Interviewer: The target is a DAK2 domain-containing protein from Chloroflexota.

Target sequence: MAIDTARVEVLRKKPIDGLVFKRLVDAGVTWLRTNKDIVNALNVFPVPDGDTGTNMTLTLQAAWNEIKDLGTHNLGEMAAAVSKGALMGARGNSGVITSQILRGFSRGVHEKSVLDKEALVKAFGEARDTAYKGSSAPWRGRS

Starting nanobody, numbered sequentially: EVQLVESGGGVVQPGGSLRLSCVASRIIVRLSFMAWYRQTPGNQRDWLATIMPGDETEYADSVKGRFTVSRDNAKNTVYLQMNSLRPEDTALYYCRDFNKDYWGQGTLVTVSS

Co-folded model of the target and the binder:
């Protein structure tokens, strides 16, 4: 399968706004649906739930359903809608983790129209932190 | 196994208020993602609200401002406070634990004159 070089060049040359982010979500859903059996076999989450690829796919599909008719160029608005959709449809531990990554990302880009360098750093930091709070991490909830 | 038991449903007049309870066993509500859904006959379950570890909450637009989700960690219980109720809120209300994907049996709310 050839990589779409034109799509990669567009992303490099213009800011990631709400519609670009929407296309990234669409690509993520498509890839995950196509490869869910591989993901199920990898068992890569800290707390595997046996159906990791399936539950991630269902969770991300729910996020897509929330945004499929949303056409905003505002990154913060699109990310918030993605986050809400993922939370509405989260399934299993892997679905919860997926939803919390998206929720943290959304907080990091809150009130941003496009993804700039500072927002990017904050968004991934918030995604990491939110995912840790929302997971049943093996050692952190032991007390 | 995890058990979620909803209660507090009943018949209420339009404009009234009702508080639903969801008592959990074999999970720790403080550490769990807990949510409320409702269902009318012939339709899918509609998400209403989620409460997360750290007491963050999210709401469906249809209930924001009227419904409040909360919890009492000592009683291992999640609540849904429903205000300004309308006939359209008539439904079977479910409590859900996202982590293990468990659902309660539901409690019926009827809003009618």
């Amino acid at each position: 399968m050839a990589i779409d070089t034109a799509r990669v060049e567009v992303l490099r040359k213009k800011p990631i706004d709400g519609l670009v982010f929407k296309r990234l979500v669409d690509a993520g859903v498509t890839w995950l649906r196509t490869n869910k059996d591989i993901v199920n076999a990898l068992n890569v989450f800290p707390v595997p739930d046996g159906d990791t690829g399936t539950n991630m796919t269902l969770t991300l599909q729910a996020a897509w359903n929330e945004i499929k008719d949303l056409g905003t160029h505002n990154l913060g608005e699109m990310a918030a809608a993605v986050s809400k959709g993922a939370l509405m449809g989260a399934r299993g531990n892997s679905g919860v983790i997926t939803s919390q990554i998206l929720r943290g990302f959304s907080r990091g880009v809150h009130e941003k129209s496009v993804l700039d360098k500072e927002a990017l750093v904050k968004a991934f930091g918030e995604a990491r932190d939110t995912a840790y709070k929302g997971s049943s991490a093996p050692w952190r909830g032991r007390s | 196994e995890v058990q979620l038991v909803e209660s507090g449903g009943g018949v209420v007049q339009p404009g009234g208020s009702l508080r639903l309870s969801c008592v959990a066993s074999r999970i720790i509500v403080r550490l769990s993602f807990m949510a409320w859904y409702r269902q009318t006959p012939g339709n899918q379950r509609d998400w209403l609200a989620t409460i997360m570890p750290g007491d963050e909450t999210e709401y469906a637009d249809s209930v924001k401002g009227r419904f409040t989700v909360s919890r009492d960690n000592a009683k291992n219980t999640v609540y849904l406070q429903m205000n300004s109720l309308r006939p359209e809120d008539t439904a079977l209300y479910y409590c859900r634990d996202f982590n293990k994907d468990y659902w309660g049996q539901g409690t019926l709310v009827t809003v009618s004159s």

The structures are computer models, and every verdict on binding is a prediction drawn from them, not a measurement.

The first variant is M52I+D101Y. What do those nanobody residues touch?

Designer: M52 packs against the target's L87 and R103, and D101 forms a salt bridge with its R91. The variant is a poorer predicted binder. It has no reliable pose, so losing the charge pair is only a possible explanation.

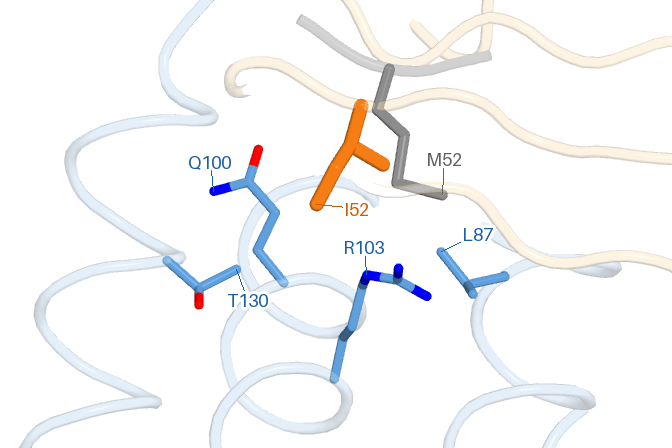
M52I near target L87, Q100 and R103, with the old side chain gray, the new one orange and target residues blue. The close-ups each come from a single predicted structure, whose polar contacts are dashed; the discussion ignores those that don't recur across predictions.

Interviewer: Back on the starting design, what about F33I+F98R?

Designer: F33 rests on target V96, Q100 and G134. F98 covers target L87, A90 and V96 and shares a backbone hydrogen bond with G92. The mutations are expected to hurt, and the model cannot place the nanobody confidently. Arginine may be ill suited to that nonpolar patch.

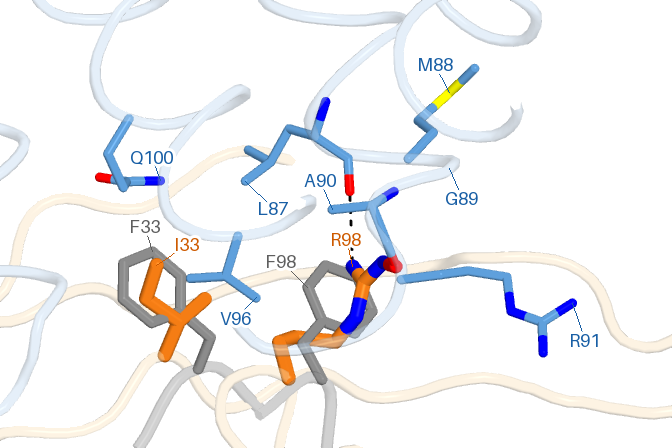
F98R and F33I near target L87, A90, V96 and Q100.

Interviewer: And F33L+R96S+F98I?

Designer: Besides replacing both rings, this changes R96, which hydrogen-bonds to the backbone of target A90 and lies near the similarly charged R91. Predicted binding is poorer, again without a dependable pose. Keeping 33 and 98 hydrophobic is not enough in this combination.

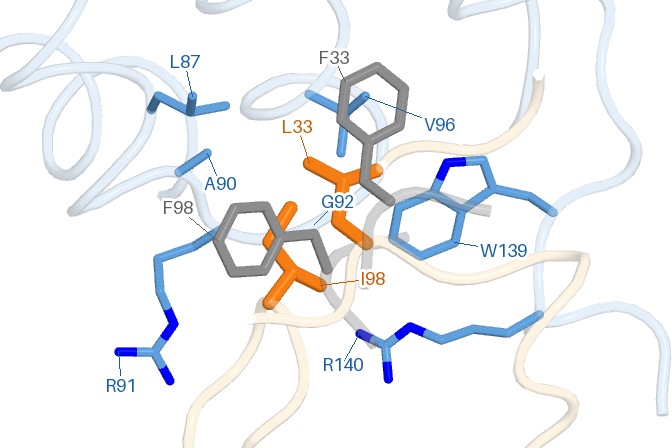
F98I and F33L near target L87, A90 and V96.

Interviewer: How does R96E+F98E fare?

Designer: It replaces the arginine beside target R91 and the ring over L87, A90 and V96, and is expected to hurt. The placement is uncertain. Glutamate could complement R91, but burying a charge at 98 would probably be costly.

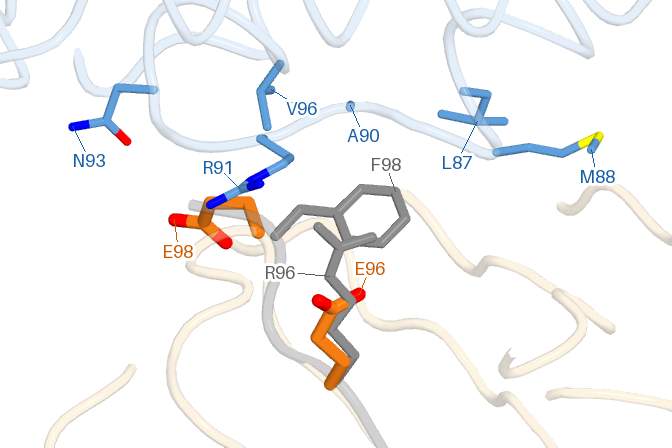
F98E and R96E, overlaid on the earlier pose, near target L87, A90, R91 and V96.

Interviewer: What happens with R30S+S32N+F98M?

Designer: R30 and S32, in CDR1, have no lasting target contact, while F98 occupies that nonpolar patch in CDR3. This is a far better predicted binder and becomes the running best. S30 and N32 make no steady contact either. M98 keeps target A90 and the backbone bond to G92, while F33 gains packing on L87, N99 on V96 and D101 on R91. Flexible methionine may let its neighbours settle closer, though the CDR1 mutations could also contribute.

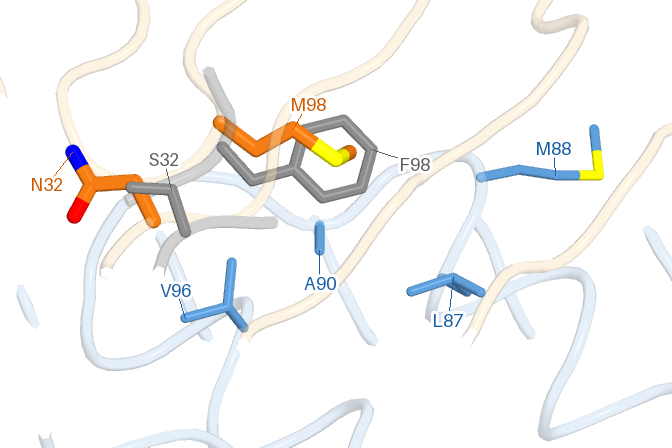
F98M and S32N, with target L87, M88, A90 and V96.

Interviewer: Building on that, what does F33V+E56R do?

Designer: F33 now spans target L87, V96, Q100 and G134, and E56 in CDR2 pairs with target R103 and R107. The change is expected to hurt. The nanobody adopts a different pose, with V33 on target N93 and V96, and R56 against K133 and G134, hydrogen-bonded to the T130 backbone. Repulsion from the two target arginines plausibly drives the move.

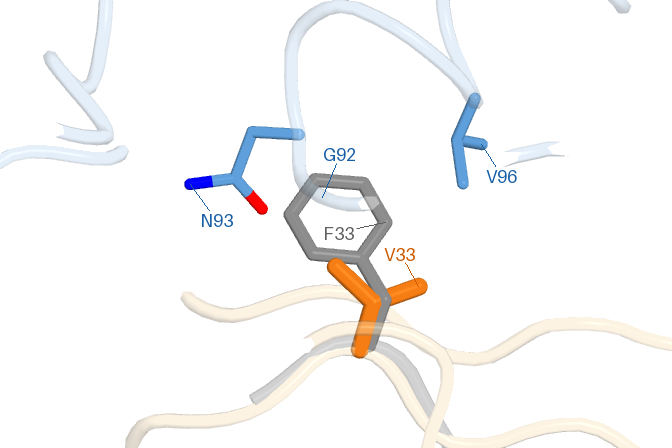
F33V, with the old binder overlaid on the new pose, near target G92, N93 and V96.

Interviewer: Next is F33H+E58W+M98Y.

Designer: F33 and M98 cover the nonpolar patch, while E58 packs on target L87 and forms a salt bridge with R103. The result is a far poorer predicted binder with no trustworthy pose. Crowding and the lost charge are both possible causes.

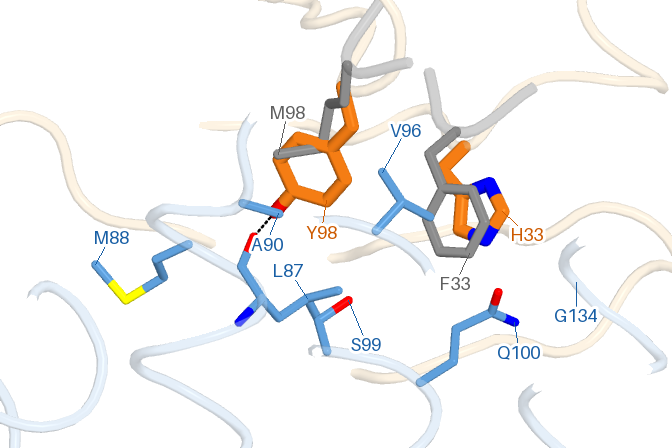
M98Y and F33H near target L87, A90, V96 and Q100.

Interviewer: What about E56D+N99Y?

Designer: E56 holds the target's R103 and R107, and N99 hydrogen-bonds to its N93 and packs on V96. This pair is expected to hurt badly. D56 keeps both salt bridges. Y99 packs on target N93 and V96 but hydrogen-bonds to the G134 backbone instead. Meanwhile F33 and M52 lose target L87, and D101 loses its packing on R91, suggesting that the bulky ring disturbs the surrounding fit.

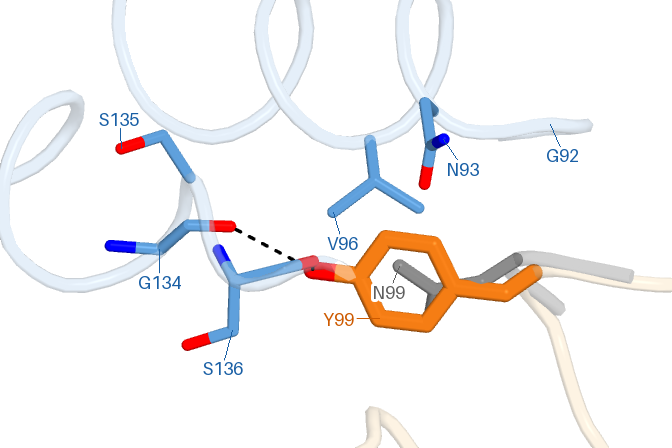
N99Y near target N93, V96 and G134.

Interviewer: And N99R+D101S?

Designer: N99 has that bond to target N93, and D101 both packs and pairs with target R91. The variant is a poorer predicted binder. R99 stays on V96 and trades N93 for the G134 backbone, while S101 only grazes R91 and G92. The missing salt bridge is a likely cost.

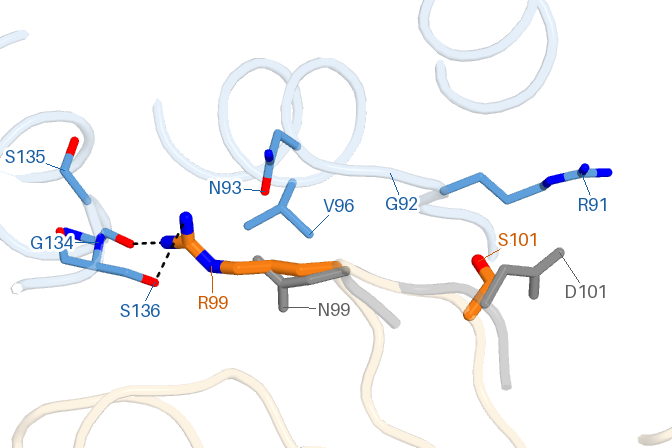
N99R and D101S near target R91, N93, V96 and G134.

Interviewer: Where does F33N+E58D land?

Designer: It alters two residues touching target L87: the broadly packed ring and the glutamate paired with R103. Predicted binding is about the same, so the running best stays. N33 retains only target V96, and R96 loses its bond to A90. However, D58 bridges both K84 and R103 on the target, and the nanobody's Y59 backbone bonds to K84. Those gains may offset the lost packing.

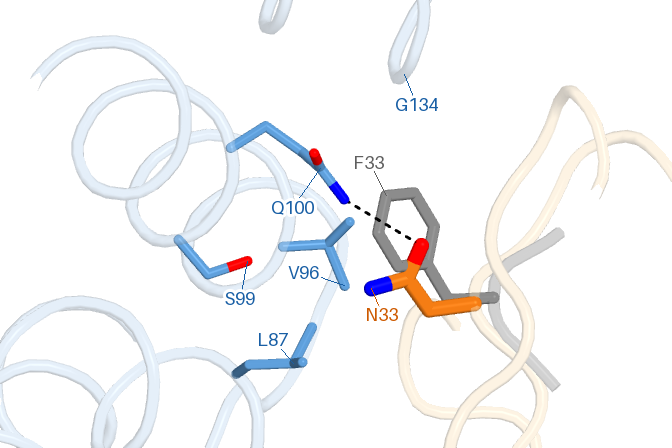
F33N near target L87, V96, Q100 and G134.

Interviewer: What do you expect of R96N+N99R?

Designer: R96 bonds to the target's A90 backbone and N99 to its N93. Replacing both is expected to make little difference, and neither mutation is kept. N96 bonds to target R91 and R99 to the G134 backbone, though a few contacts elsewhere disappear. Since R99 is tolerated here, D101S looks the likelier liability in the earlier pairing.

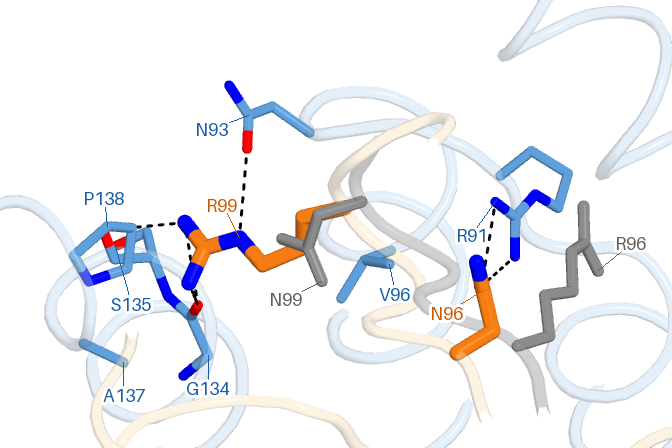
N99R and R96N near target R91, N93, V96 and G134.

Interviewer: Now L31G+E56Q+D101A.

Designer: L31 packs on target A137, and the two acids pair with target R103, R107 and R91. This is a much poorer predicted binder. The pose shifts, G31 and A101 have no steady partners, and Q56 merely brushes target K133 and S136. Neutralizing both acids probably removes anchors on either side of the nonpolar patch.

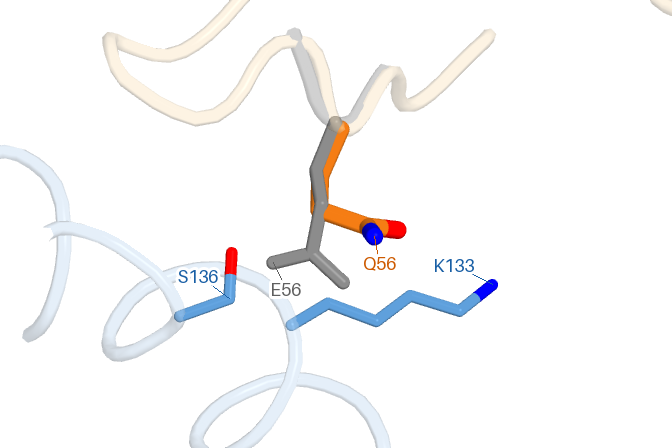
E56Q, with the old binder overlaid on the new pose, near target K133 and S136.

Interviewer: What about L31G+G54L?

Designer: L31 again starts on target A137, and G54 in CDR2 has no regular partner. Together the mutations are expected to help, and both enter the running best. G31 only skims target S136 and M52 loses L87, but L54 now packs on target K133. Leucine can lie along the hydrocarbon part of a lysine, which may explain the gain, though glycine's contribution is not isolated.

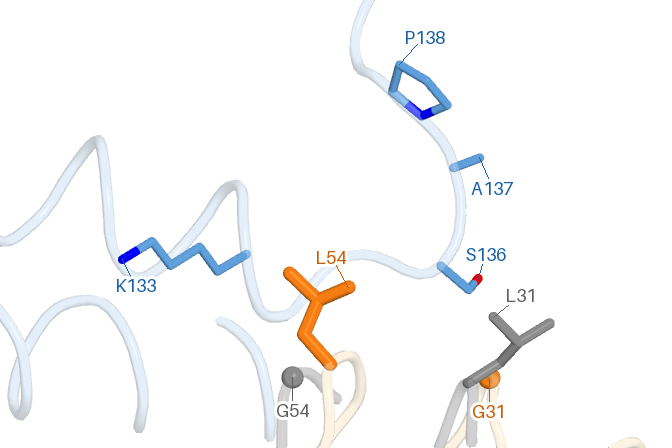
L31G and G54L near target K133, S136 and A137.

Interviewer: From there, how does F33W+T50I+N99T do?

Designer: F33 still reaches from target L87 to G134, T50 lightly touches L87, and N99 bonds to target N93 through both backbone and side chain. Predicted binding is far poorer. W33 loses G134, I50 adds nothing, and T99 packs on V96 without either bond to N93. E58 also loses target L87 and R103. The larger ring may be displacing its neighbours just as the N93 anchor is removed.

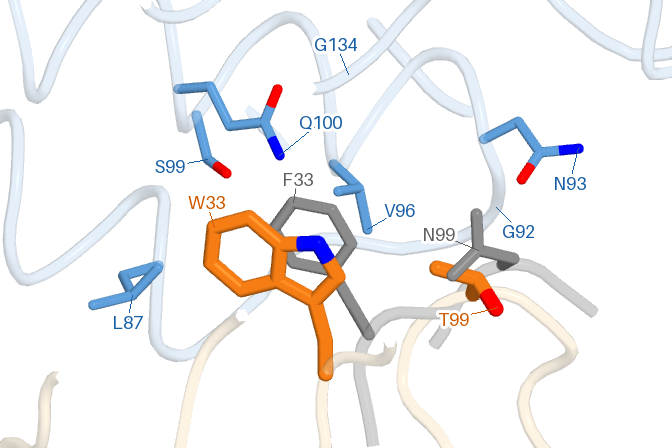
F33W and N99T near target L87, N93, V96 and Q100.

Interviewer: And F33I+D101N?

Designer: These replace the ring on the target's nonpolar patch and the acid paired with its R91, and they are expected to hurt. I33 reaches only target V96 and Q100, N101 touches R91 without a salt bridge, and R96 loses its bond to A90. Asparagine is close to aspartate in shape, so charge may matter here, alongside the reduced packing.

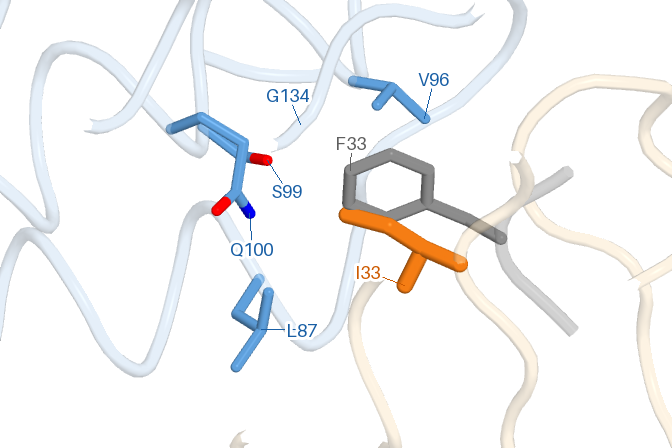
F33I near target L87, V96, Q100 and G134.

Interviewer: What comes of F33N+L54Y+D101R?

Designer: L54 lies on target K133, with F33 and D101 placed as before. The combination makes a far poorer predicted binder. Y54 adds packing and hydrogen bonds with target A137 and R140, and N33 touches V96 and bonds to Q100. But R101 puts a positive charge beside target R91, and both R96 and M98 lose A90. Repulsion there plausibly outweighs the new contacts.

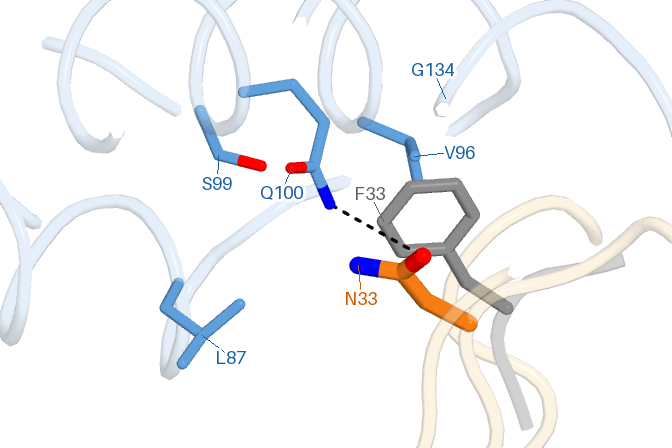
F33N near target L87, V96, Q100 and G134.

Interviewer: How about G31P+L54K+T57I?

Designer: G31 and T57 make only glancing contact with target S136 and R103 respectively, while L54 packs on K133. The expected effect is roughly neutral, leaving the running best in place. P31 packs on target P138 and W139, K54 stays on K133, and I57 has no steady contact. Other residues in and near CDR1 gain contacts, but F33 loses target L87 and N99 loses a bond to N93, so the changes may cancel.

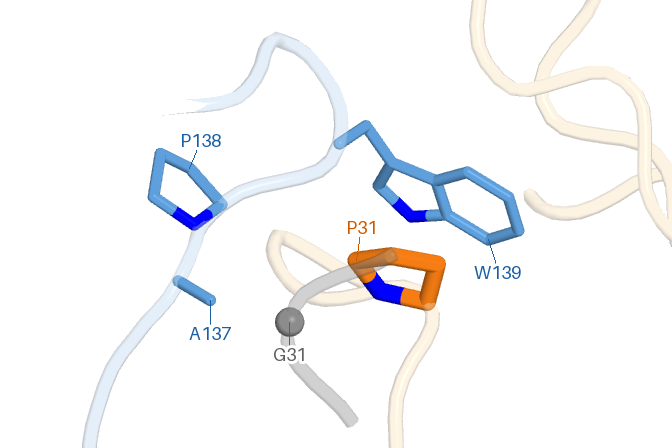
G31P, with the old binder overlaid on the new pose, near target A137, P138 and W139.

Interviewer: And F33L+P53L+D101E?

Designer: P53 shares target G134 with F33, and D101 pairs with target R91. This variant is expected to hurt. E101 keeps the salt bridge and adds hydrogen bonds to target N55 and the G92 backbone. Yet L33 holds only V96, L53 takes over K133 from L54, and R96 loses its bond to A90. Thinner packing is a plausible cause.

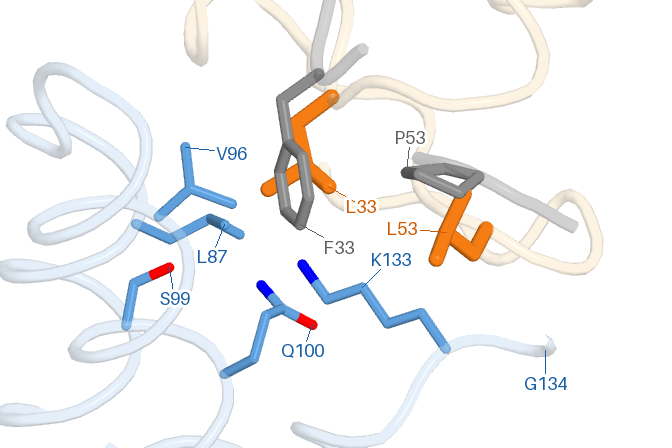
F33L and P53L near target L87, V96, K133 and G134.

Interviewer: Which design comes out best overall?

Designer: The one carrying R30S+L31G+S32N+G54L+F98M, a far better predicted binder than the start, with a confidently modelled interface.

Final sequence: EVQLVESGGGVVQPGGSLRLSCVASRIIVSGNFMAWYRQTPGNQRDWLATIMPLDETEYADSVKGRFTVSRDNAKNTVYLQMNSLRPEDTALYYCRDMNKDYWGQGTLVTVSS

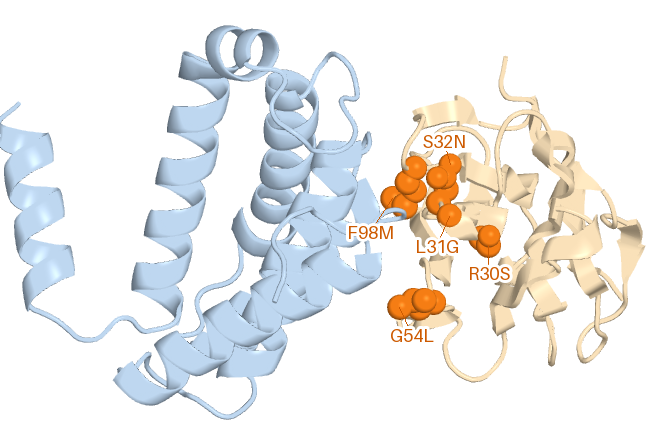
The whole final complex, with the target pale blue, the binder pale orange and side chains that differ from the start as orange spheres.

Interviewer: So what does this target want from a binder?

Designer: The predictions favor a nonpolar centre flanked by acids. In the centre, they favor phenylalanine at binder position 33, over target L87, V96, Q100 and G134, and methionine at 98, against A90. Binder E56 and E58 meet the target's R103, with E56 also reaching R107, and D101 meets its R91. Hydrogen bonds from binder N99 to N93, R96 to A90 and M98 to G92 secure CDR3. Framework Y37 and W47 hold target M88, while P53 and L54 cover target G134 and K133.

There seems to be some latitude, since N33 with D58, or N96 with R99, leaves predicted binding about level. The predictions argue against removing or reversing the charge at 56 or 101, placing a charge at 98, and putting larger rings at 33, 98 or 99. Because the mutations come in groups, each of these preferences remains an inference.